The target is Gam from Buttiauxella.

Target sequence: MNAYRAYDREEYRREDAEALKVLDEEEEAELADQFDNELPLSKLEAMLSSALSADKKAVSQAFMNDVDFQEKAAEFLRYAAETIATNQAKINRSLQ

Starting binder sequence: SDELFKIIAKKAIEALKDLLDFIVEFFEKTPVKYISKSKAKRIKEAIKAWIDQIAEMIPDKENAEGLRKELYKITDEAYEEMKKIVEEKEKAAQ

Modelled complex:
């Protein structure tokens, strides 16, 4: 056994680690997309309509038709989905 | 990693704060006859229920509880702001 074999094994480990990192990031993105679909804006609309004692039309006009409100709600839902996905991907990796 | 979760969680907290600020602004712009402390309380409870759904989906329960507490905190702060707005408008309407 000589230094060439030790160097070769270390380089393979680095390449394998980098490839696994790329796959992990792709898994997290896919999981985030799945969870984003489970947290729809329509649920927020229903909750706000109930809280304000207003029909869905009134809530839609005040909140859901407002571009700034839509963007803020969607941004929160996306980051929430990503927090879930990050934890799930970490769990999935630990089971391998 | 836990560091990535913390970064994304901070962004989620900031995004919810922006959403809550929009709702508080709605109270600021709305005549007092269409708002109330009970409506503010129901909005708080609805947002917390939404937070609970998110937290229940996070597998690591220490991370889930940490995020839940931070999201609850800013939701409670927005609720207090909405109550103050209603109180000031009710006082002005007397």
């Amino acid at each position: 056994m000589n230094a060439y074999r030790a160097y070769d094994r270390e380089e393979y480990r680095r390449e394998d680690a980098e490839a696994l990192k790329v796959l992990d990031e792709e898994e997290e993105a896919e999981l985030a997309d799945q969870f984003d679909n489970e947290l729809p804006l329509s649920k927020l609309e229903a909750m706000l309509s109930s809280a304000l004692s207003a029909d869905k039309k009134a809530v839609s006009q005040a909140f859901m038709n407002d571009v700034d409100f839509q963007e803020k709600a969607a941004e929160f839902l996306r980051y929430a989905a990503e927090t879930i996905a990050t934890n799930q991907a970490k769990i999935n990796r630990s089971l391998q | 990693s836990d560091e990535l979760f913390k970064i994304i969680a901070k962004k989620a907290i900031e995004a919810l704060k922006d959403l809550l600020d929009f709702i508080v602004e709605f109270f600021e712009k709305t005549p007092v006859k269409y708002i109330s402390k009970s409506k503010a309380k129901r909005i708080k409870e609805a947002i917390k229920a939404w937070i609970d759904q998110i937290a229940e989906m996070i597998p690591d329960k220490e991370n889930a509880e940490g995020l839940r507490k931070e999201l609850y905190k800013i939701t409670d702060e927005a609720y207090e702001e909405m109550k103050k707005i209603v109180e000031e408008k009710e006082k002005a309407a007397q």

All structures and binding outcomes described here were predicted from models of the complex, not measured.

## Design 1: Q53->I

Q53, in the binder's second helix, lay against target K43. With isoleucine there, predicted affinity was higher, and the design became the incumbent. I53 only grazed target L39, while binder F22 reached target D68, and F26 and Y34 reached target V59. The benefit may have come from a shift in overall fit, since isoleucine itself touched so little.

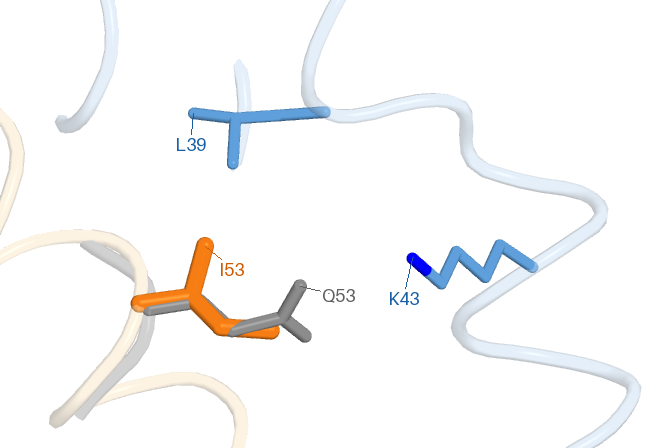
Q53->I near target L39 and K43, with the old side chain in gray, the new one in orange and target residues in blue. Throughout, dashed lines are the polar contacts of just the one model drawn; the text goes by what most predictions agree on, which may be fewer bonds.

## Design 2: L4->K

L4, early in the first helix, rested on target T86. Lysine brought a predicted gain and was carried forward. K4 formed a salt bridge with target E28, suggesting that a long, positive side chain could exploit a charge that leucine could not.

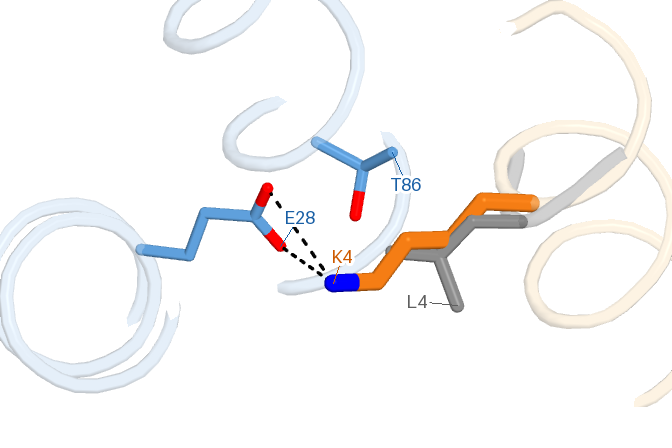
L4->K with target E28 and T86.

## Design 3: I8->K

One turn along, binder I8 touched target E82, T83 and T86. Computed binding went up, making this the incumbent. K8 stayed against T83, with a backbone hydrogen bond to it, and formed a salt bridge with E82. Pairing that acid with a positive charge probably accounted for the improvement.

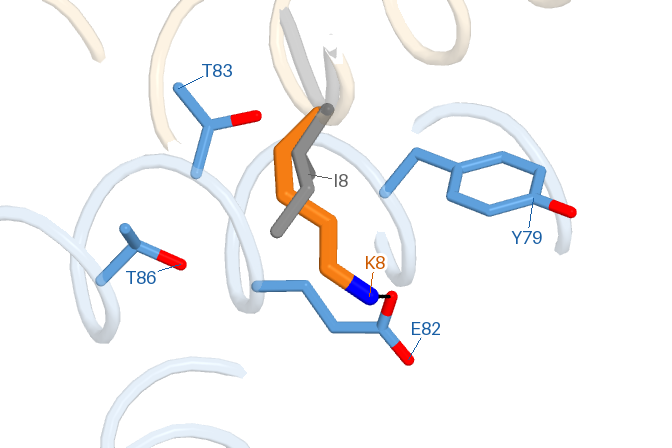
I8->K among target Y79, E82, T83 and T86.

## Design 4: K39->M

K39, in the second helix, leaned on target L52 and hydrogen-bonded to its backbone. Predicted affinity was essentially unchanged, so the incumbent stood. Methionine kept the nonpolar contact without the hydrogen bond, which apparently contributed little.

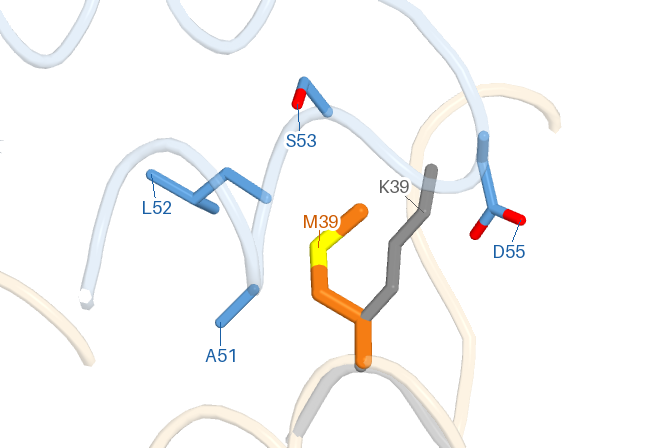
K39->M beside target A51, L52, S53 and D55.

## Design 5: R42->N

Nearby, binder R42 touched target A51 and donated a hydrogen bond to its backbone. Asparagine gave neither a predicted gain nor a loss and was not kept. It still met A51, so arginine's charge and hydrogen bond seemed dispensable.

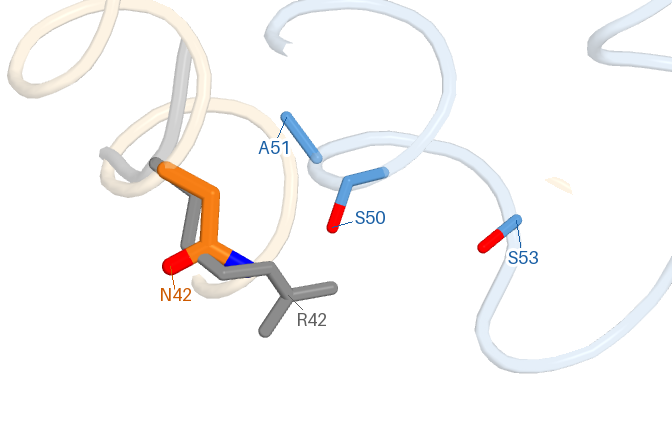
R42->N with target S50, A51 and S53.

## Design 6: A12->L

A12, in the first helix, sat against target Y79. Computed binding held level, and alanine stayed. Leucine additionally reached target F76 and A80. There was evidently room for it, but the extra contacts did not translate into an advantage.

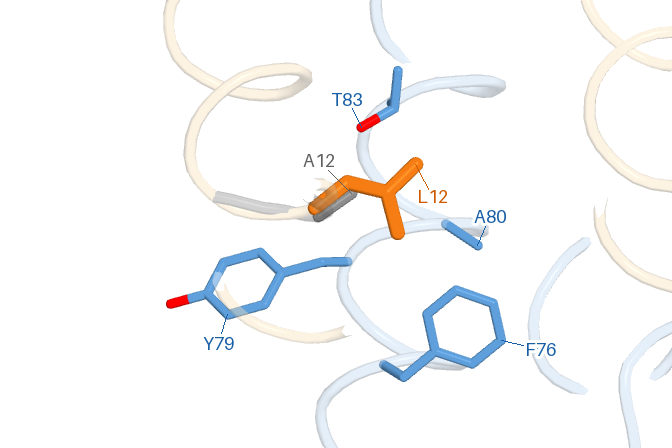
A12->L facing target F76, Y79, A80 and T83.

## Design 7: A46->E, I54->A, L67->I

In the second helix, A46 touched target M47, and I54 nestled among target L39, F76, A80 and I84. L67, in the third helix, brushed target T83. Together the edits produced a predicted loss and were discarded. E46 and I67 kept the old contacts, whereas A54 only skimmed L39 and I84. Underfilling this hydrophobic patch was a plausible cause, although a charge beside M47 could also have hurt, and no edit was tested alone.

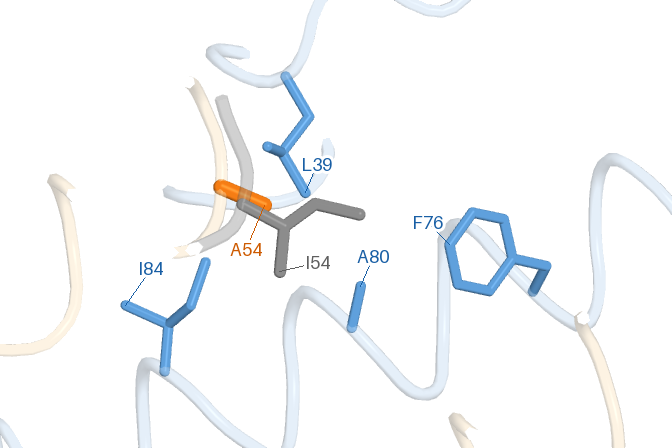
I54->A amid target L39, F76, A80 and I84.

## Design 8: F22->Y

F22, in the first helix, contacted target F63, D66, D68, F69 and K72. Predicted affinity was about the same with tyrosine, and the incumbent remained. Y22 preserved those contacts and hydrogen-bonded to D66. That bond may merely have replaced interactions with water.

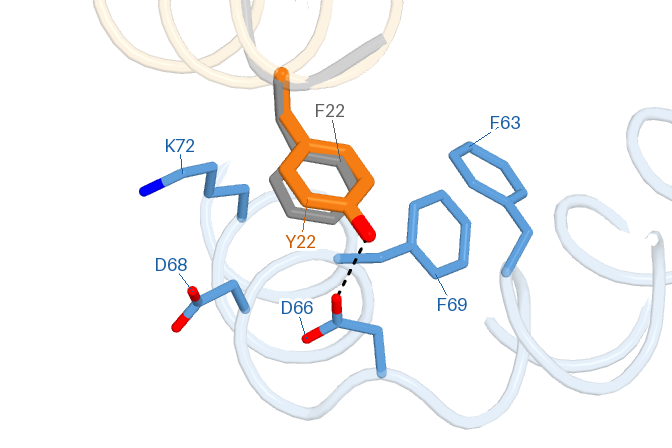
F22->Y against target F63, D66, D68, F69 and K72.

## Design 9: L19->H

A turn earlier, binder L19 fitted against target F69, K72 and A73. Computed binding went down sharply, and histidine was rejected. H19 had the same neighbors, so lost contacts did not explain the drop. More likely, its polar ring was costly to bury on a largely nonpolar surface.

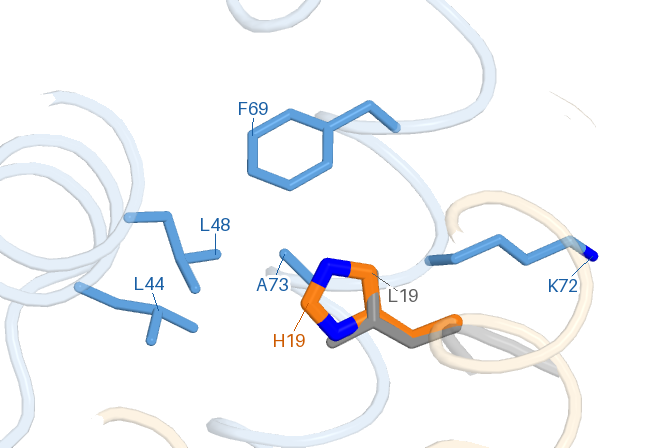
L19->H with target L44, L48, F69, K72 and A73.

## Design 10: K4->L, K39->I, R42->K

Binder K4 paired with target E28 and touched T86, while K39 and R42 contacted target L52 and A51, each with a hydrogen bond to the backbone. The combination left predicted affinity where it was and was not adopted. The salt bridge and both hydrogen bonds disappeared, but the packing survived, and I39 also reached target K56. Given the earlier benefit of K4, other changes may have offset its removal.

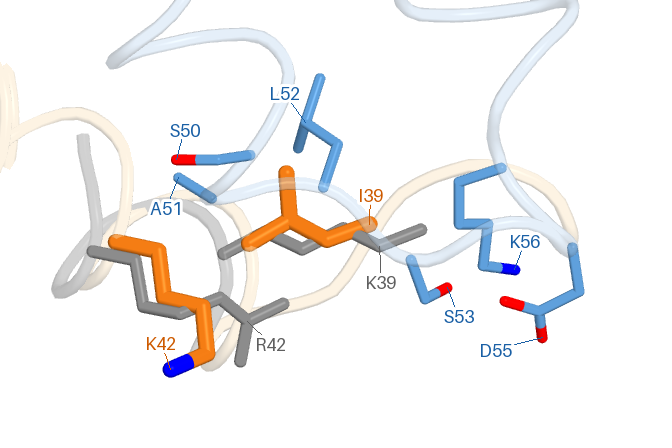
K39->I and R42->K along target S50 to S53, D55 and K56.

## Design 11: A15->V, L16->V, K39->Y

In the first helix, A15 touched target E75 and F76, and L16 also met F76. Binder K39 lay on target L52. A large predicted loss followed, and the incumbent was retained. Both valines kept the old contacts, V15 added target Y79, and Y39 touched target L52 and V59. However, binder L19 lost target A73, and I54 lost target I84. Valine branches near the backbone and is a poor helix former, so it may have disturbed the fit.

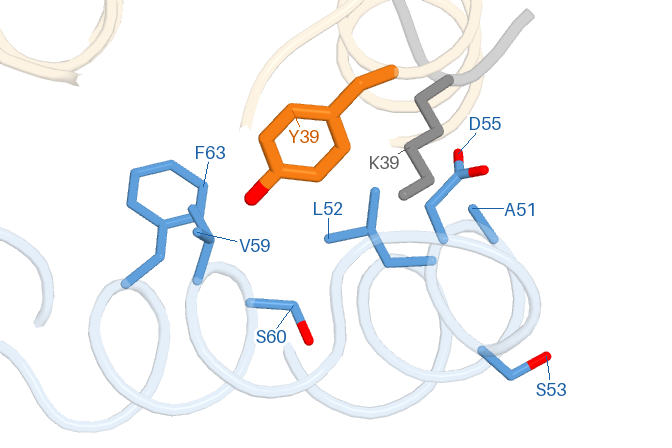
K39->Y near target L52, V59, S60 and F63.

## Design 12: K39->Y

Here the edit of binder K39, on target L52, was made alone. Computed binding scarcely moved, and lysine stayed. Y39 kept L52 and hydrogen-bonded to target S60. This tolerance pointed to one or both valines as the likely source of the loss in design 11.

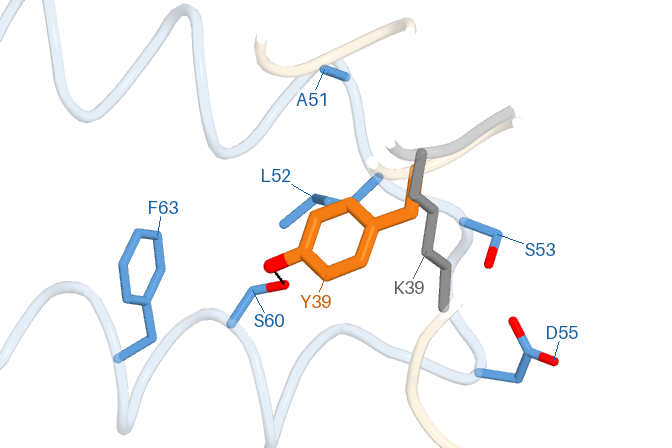
K39->Y beside target L52, S53, S60 and F63.

## Design 13: K33->E, K41->E, W50->Y

Neither K33, in a binder loop, nor K41, in the second helix, had a lasting target contact. W50, farther along that helix, touched target L39, K43, L44, M47 and L77. Predicted affinity was higher, and all three edits entered the incumbent.

Y50 gave up M47 but hydrogen-bonded to the backbone of target L39 and P40. The binder loop also engaged the target: E33 formed a backbone-to-backbone hydrogen bond with K57, and V32 and I35 made backbone hydrogen bonds to K56. E41 remained out of contact. The tyrosine hydroxyl could have helped, as could less positive charge near the target's lysines, but their shares were not separated.

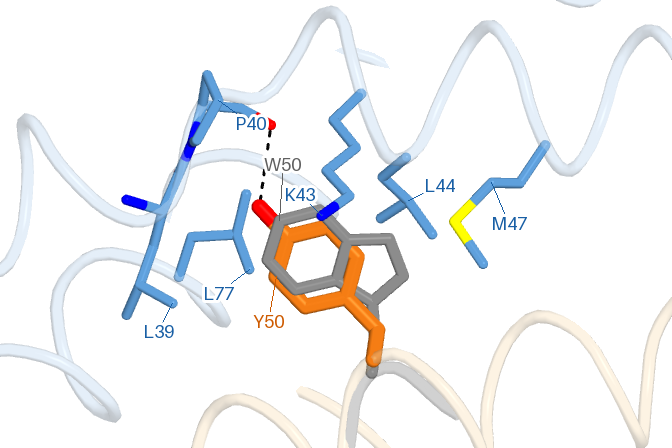
W50->Y with target L39, P40, K43, L44, M47 and L77.

## Design 14: Y50->I

Binder Y50 packed against target L39, K43, L44 and L77 and hydrogen-bonded to the backbone of L39 and P40. Isoleucine caused a predicted loss, so tyrosine was kept. I50 touched only target L44 and M47, and the loop hydrogen bonds from binder V32 and E33 also vanished. The site appeared to need a large aromatic, perhaps partly to position the binder as a whole.

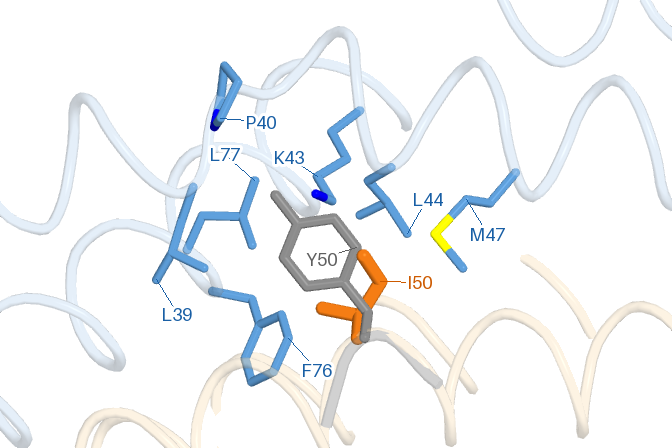
Y50->I among target L39, P40, K43, L44, M47, F76 and L77.

## Design 15: K4->R

Binder K4 formed a salt bridge with target E28 and rested on T86. No real change in computed binding resulted, and the incumbent stood. Arginine kept the salt bridge without the T86 contact, suggesting that either positive residue could serve.

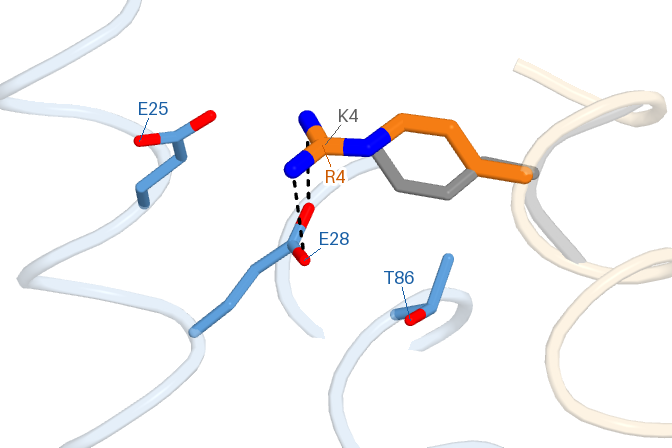
K4->R with target E25, E28 and T86.

## Design 16: L67->E

L67, in the third helix, made only glancing contact with target T83. Glutamate left predicted affinity similar and was set aside. It had no persistent target contact, consistent with a position at the margin of the interface.

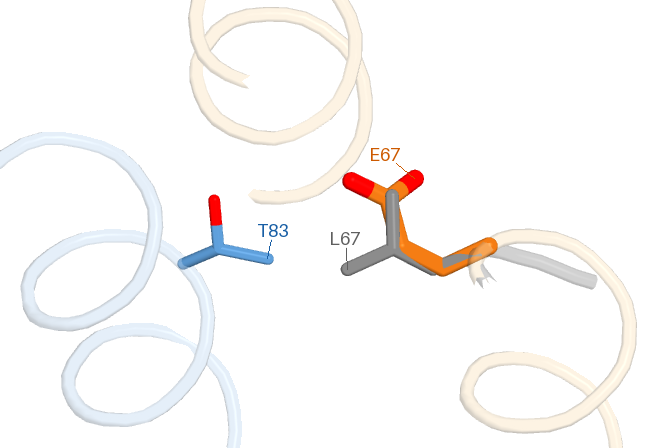
L67->E near target T83.

## Design 17: D2->K

D2, at the start of the first helix, formed a salt bridge with target K90. Computed binding stayed steady after the charge reversal, which was not carried forward. K2 hardly met K90. The original pair was probably exposed to water and worth little.

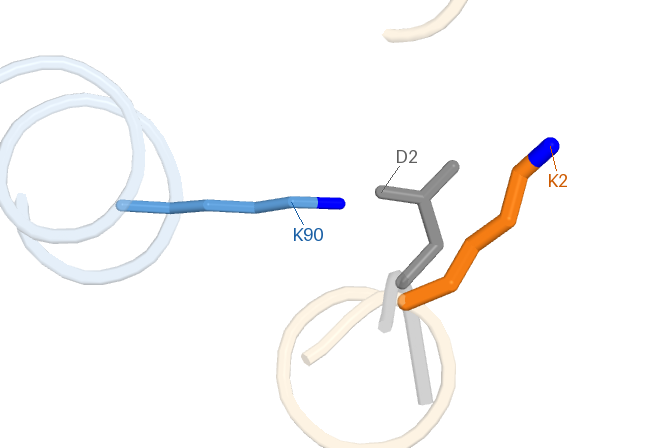
D2->K beside target K90.

## Design 18: F22->Y

This edit was retried on the newer incumbent, where binder F22 still touched target F63, D66, D68, F69 and K72. Predicted affinity again showed no clear change, and phenylalanine stayed. The hydrogen bond to D66 reappeared, but the shared aromatic ring seemed to matter more.

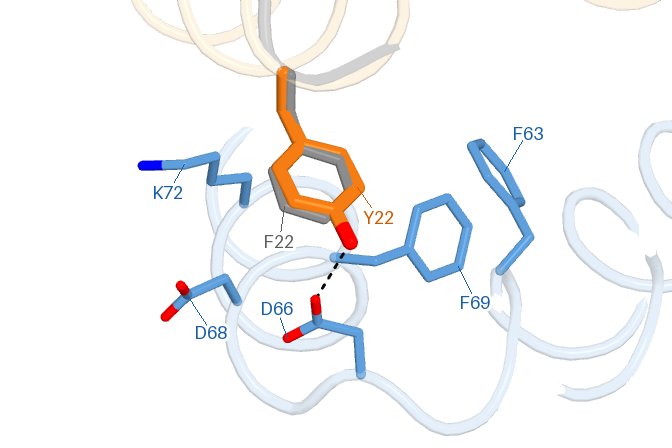
F22->Y with target F63, D66, D68, F69 and K72.

## Design 19: L67->F

Binder L67, which only brushed target T83, was enlarged to phenylalanine. Computed binding was comparable, leaving the incumbent in place. F67 sat more firmly on T83, but this peripheral contact apparently added little.

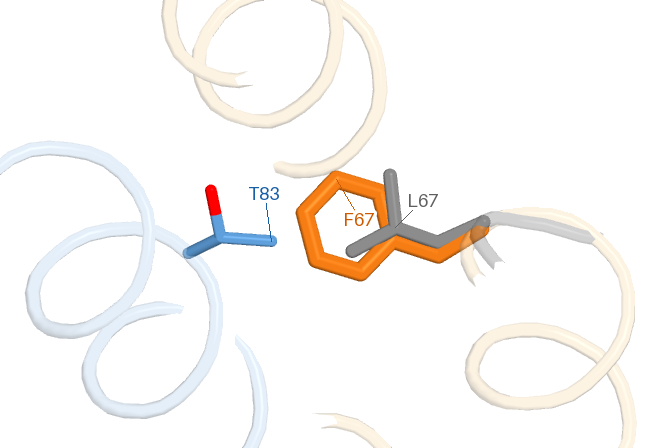
L67->F against target T83.

## What the predictions favor

Design 13 was the best overall, with a confidently modeled interface and a large predicted gain over the start. It carried L4->K, I8->K, K33->E, K41->E, W50->Y and Q53->I.

Final binder sequence: SDEKFKIKAKKAIEALKDLLDFIVEFFEKTPVEYISKSKAERIKEAIKAYIDIIAEMIPDKENAEGLRKELYKITDEAYEEMKKIVEEKEKAAQ

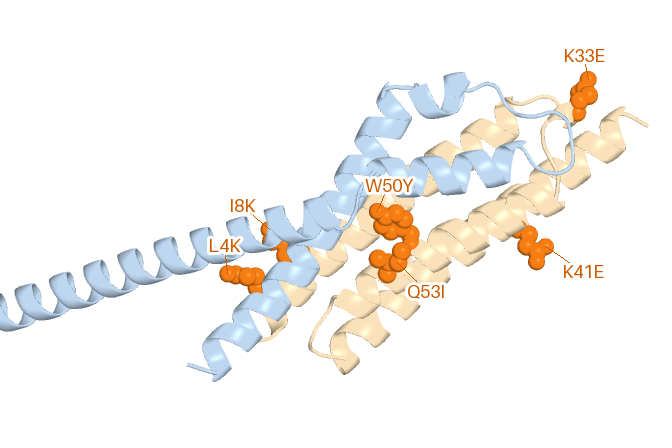
The final complex, with the target in pale blue, the binder in pale orange and side chains that differ from the start as orange spheres.

The predictions favored a nonpolar center with complementary charges at its edge. At the center were binder L19 against target F69 and A73, an aromatic at 22 near target F63 and F69, and I54 among target L39, F76, A80 and I84. Binder position 50 called for a large aromatic, with tyrosine also able to hydrogen-bond to the target backbone. At the edge, positive side chains at binder positions 4 and 8 paired with target E28 and E82. Isoleucine was preferred to glutamine at 53, while E33 and E41 were supported only in combination with Y50.

Binder positions 2, 12, 39, 42 and 67 tolerated substitution without benefit. The predictions argued against histidine at 19 and isoleucine at 50 and, less directly, against valines at 15 and 16 and alanine at 54 combined with glutamate at 46.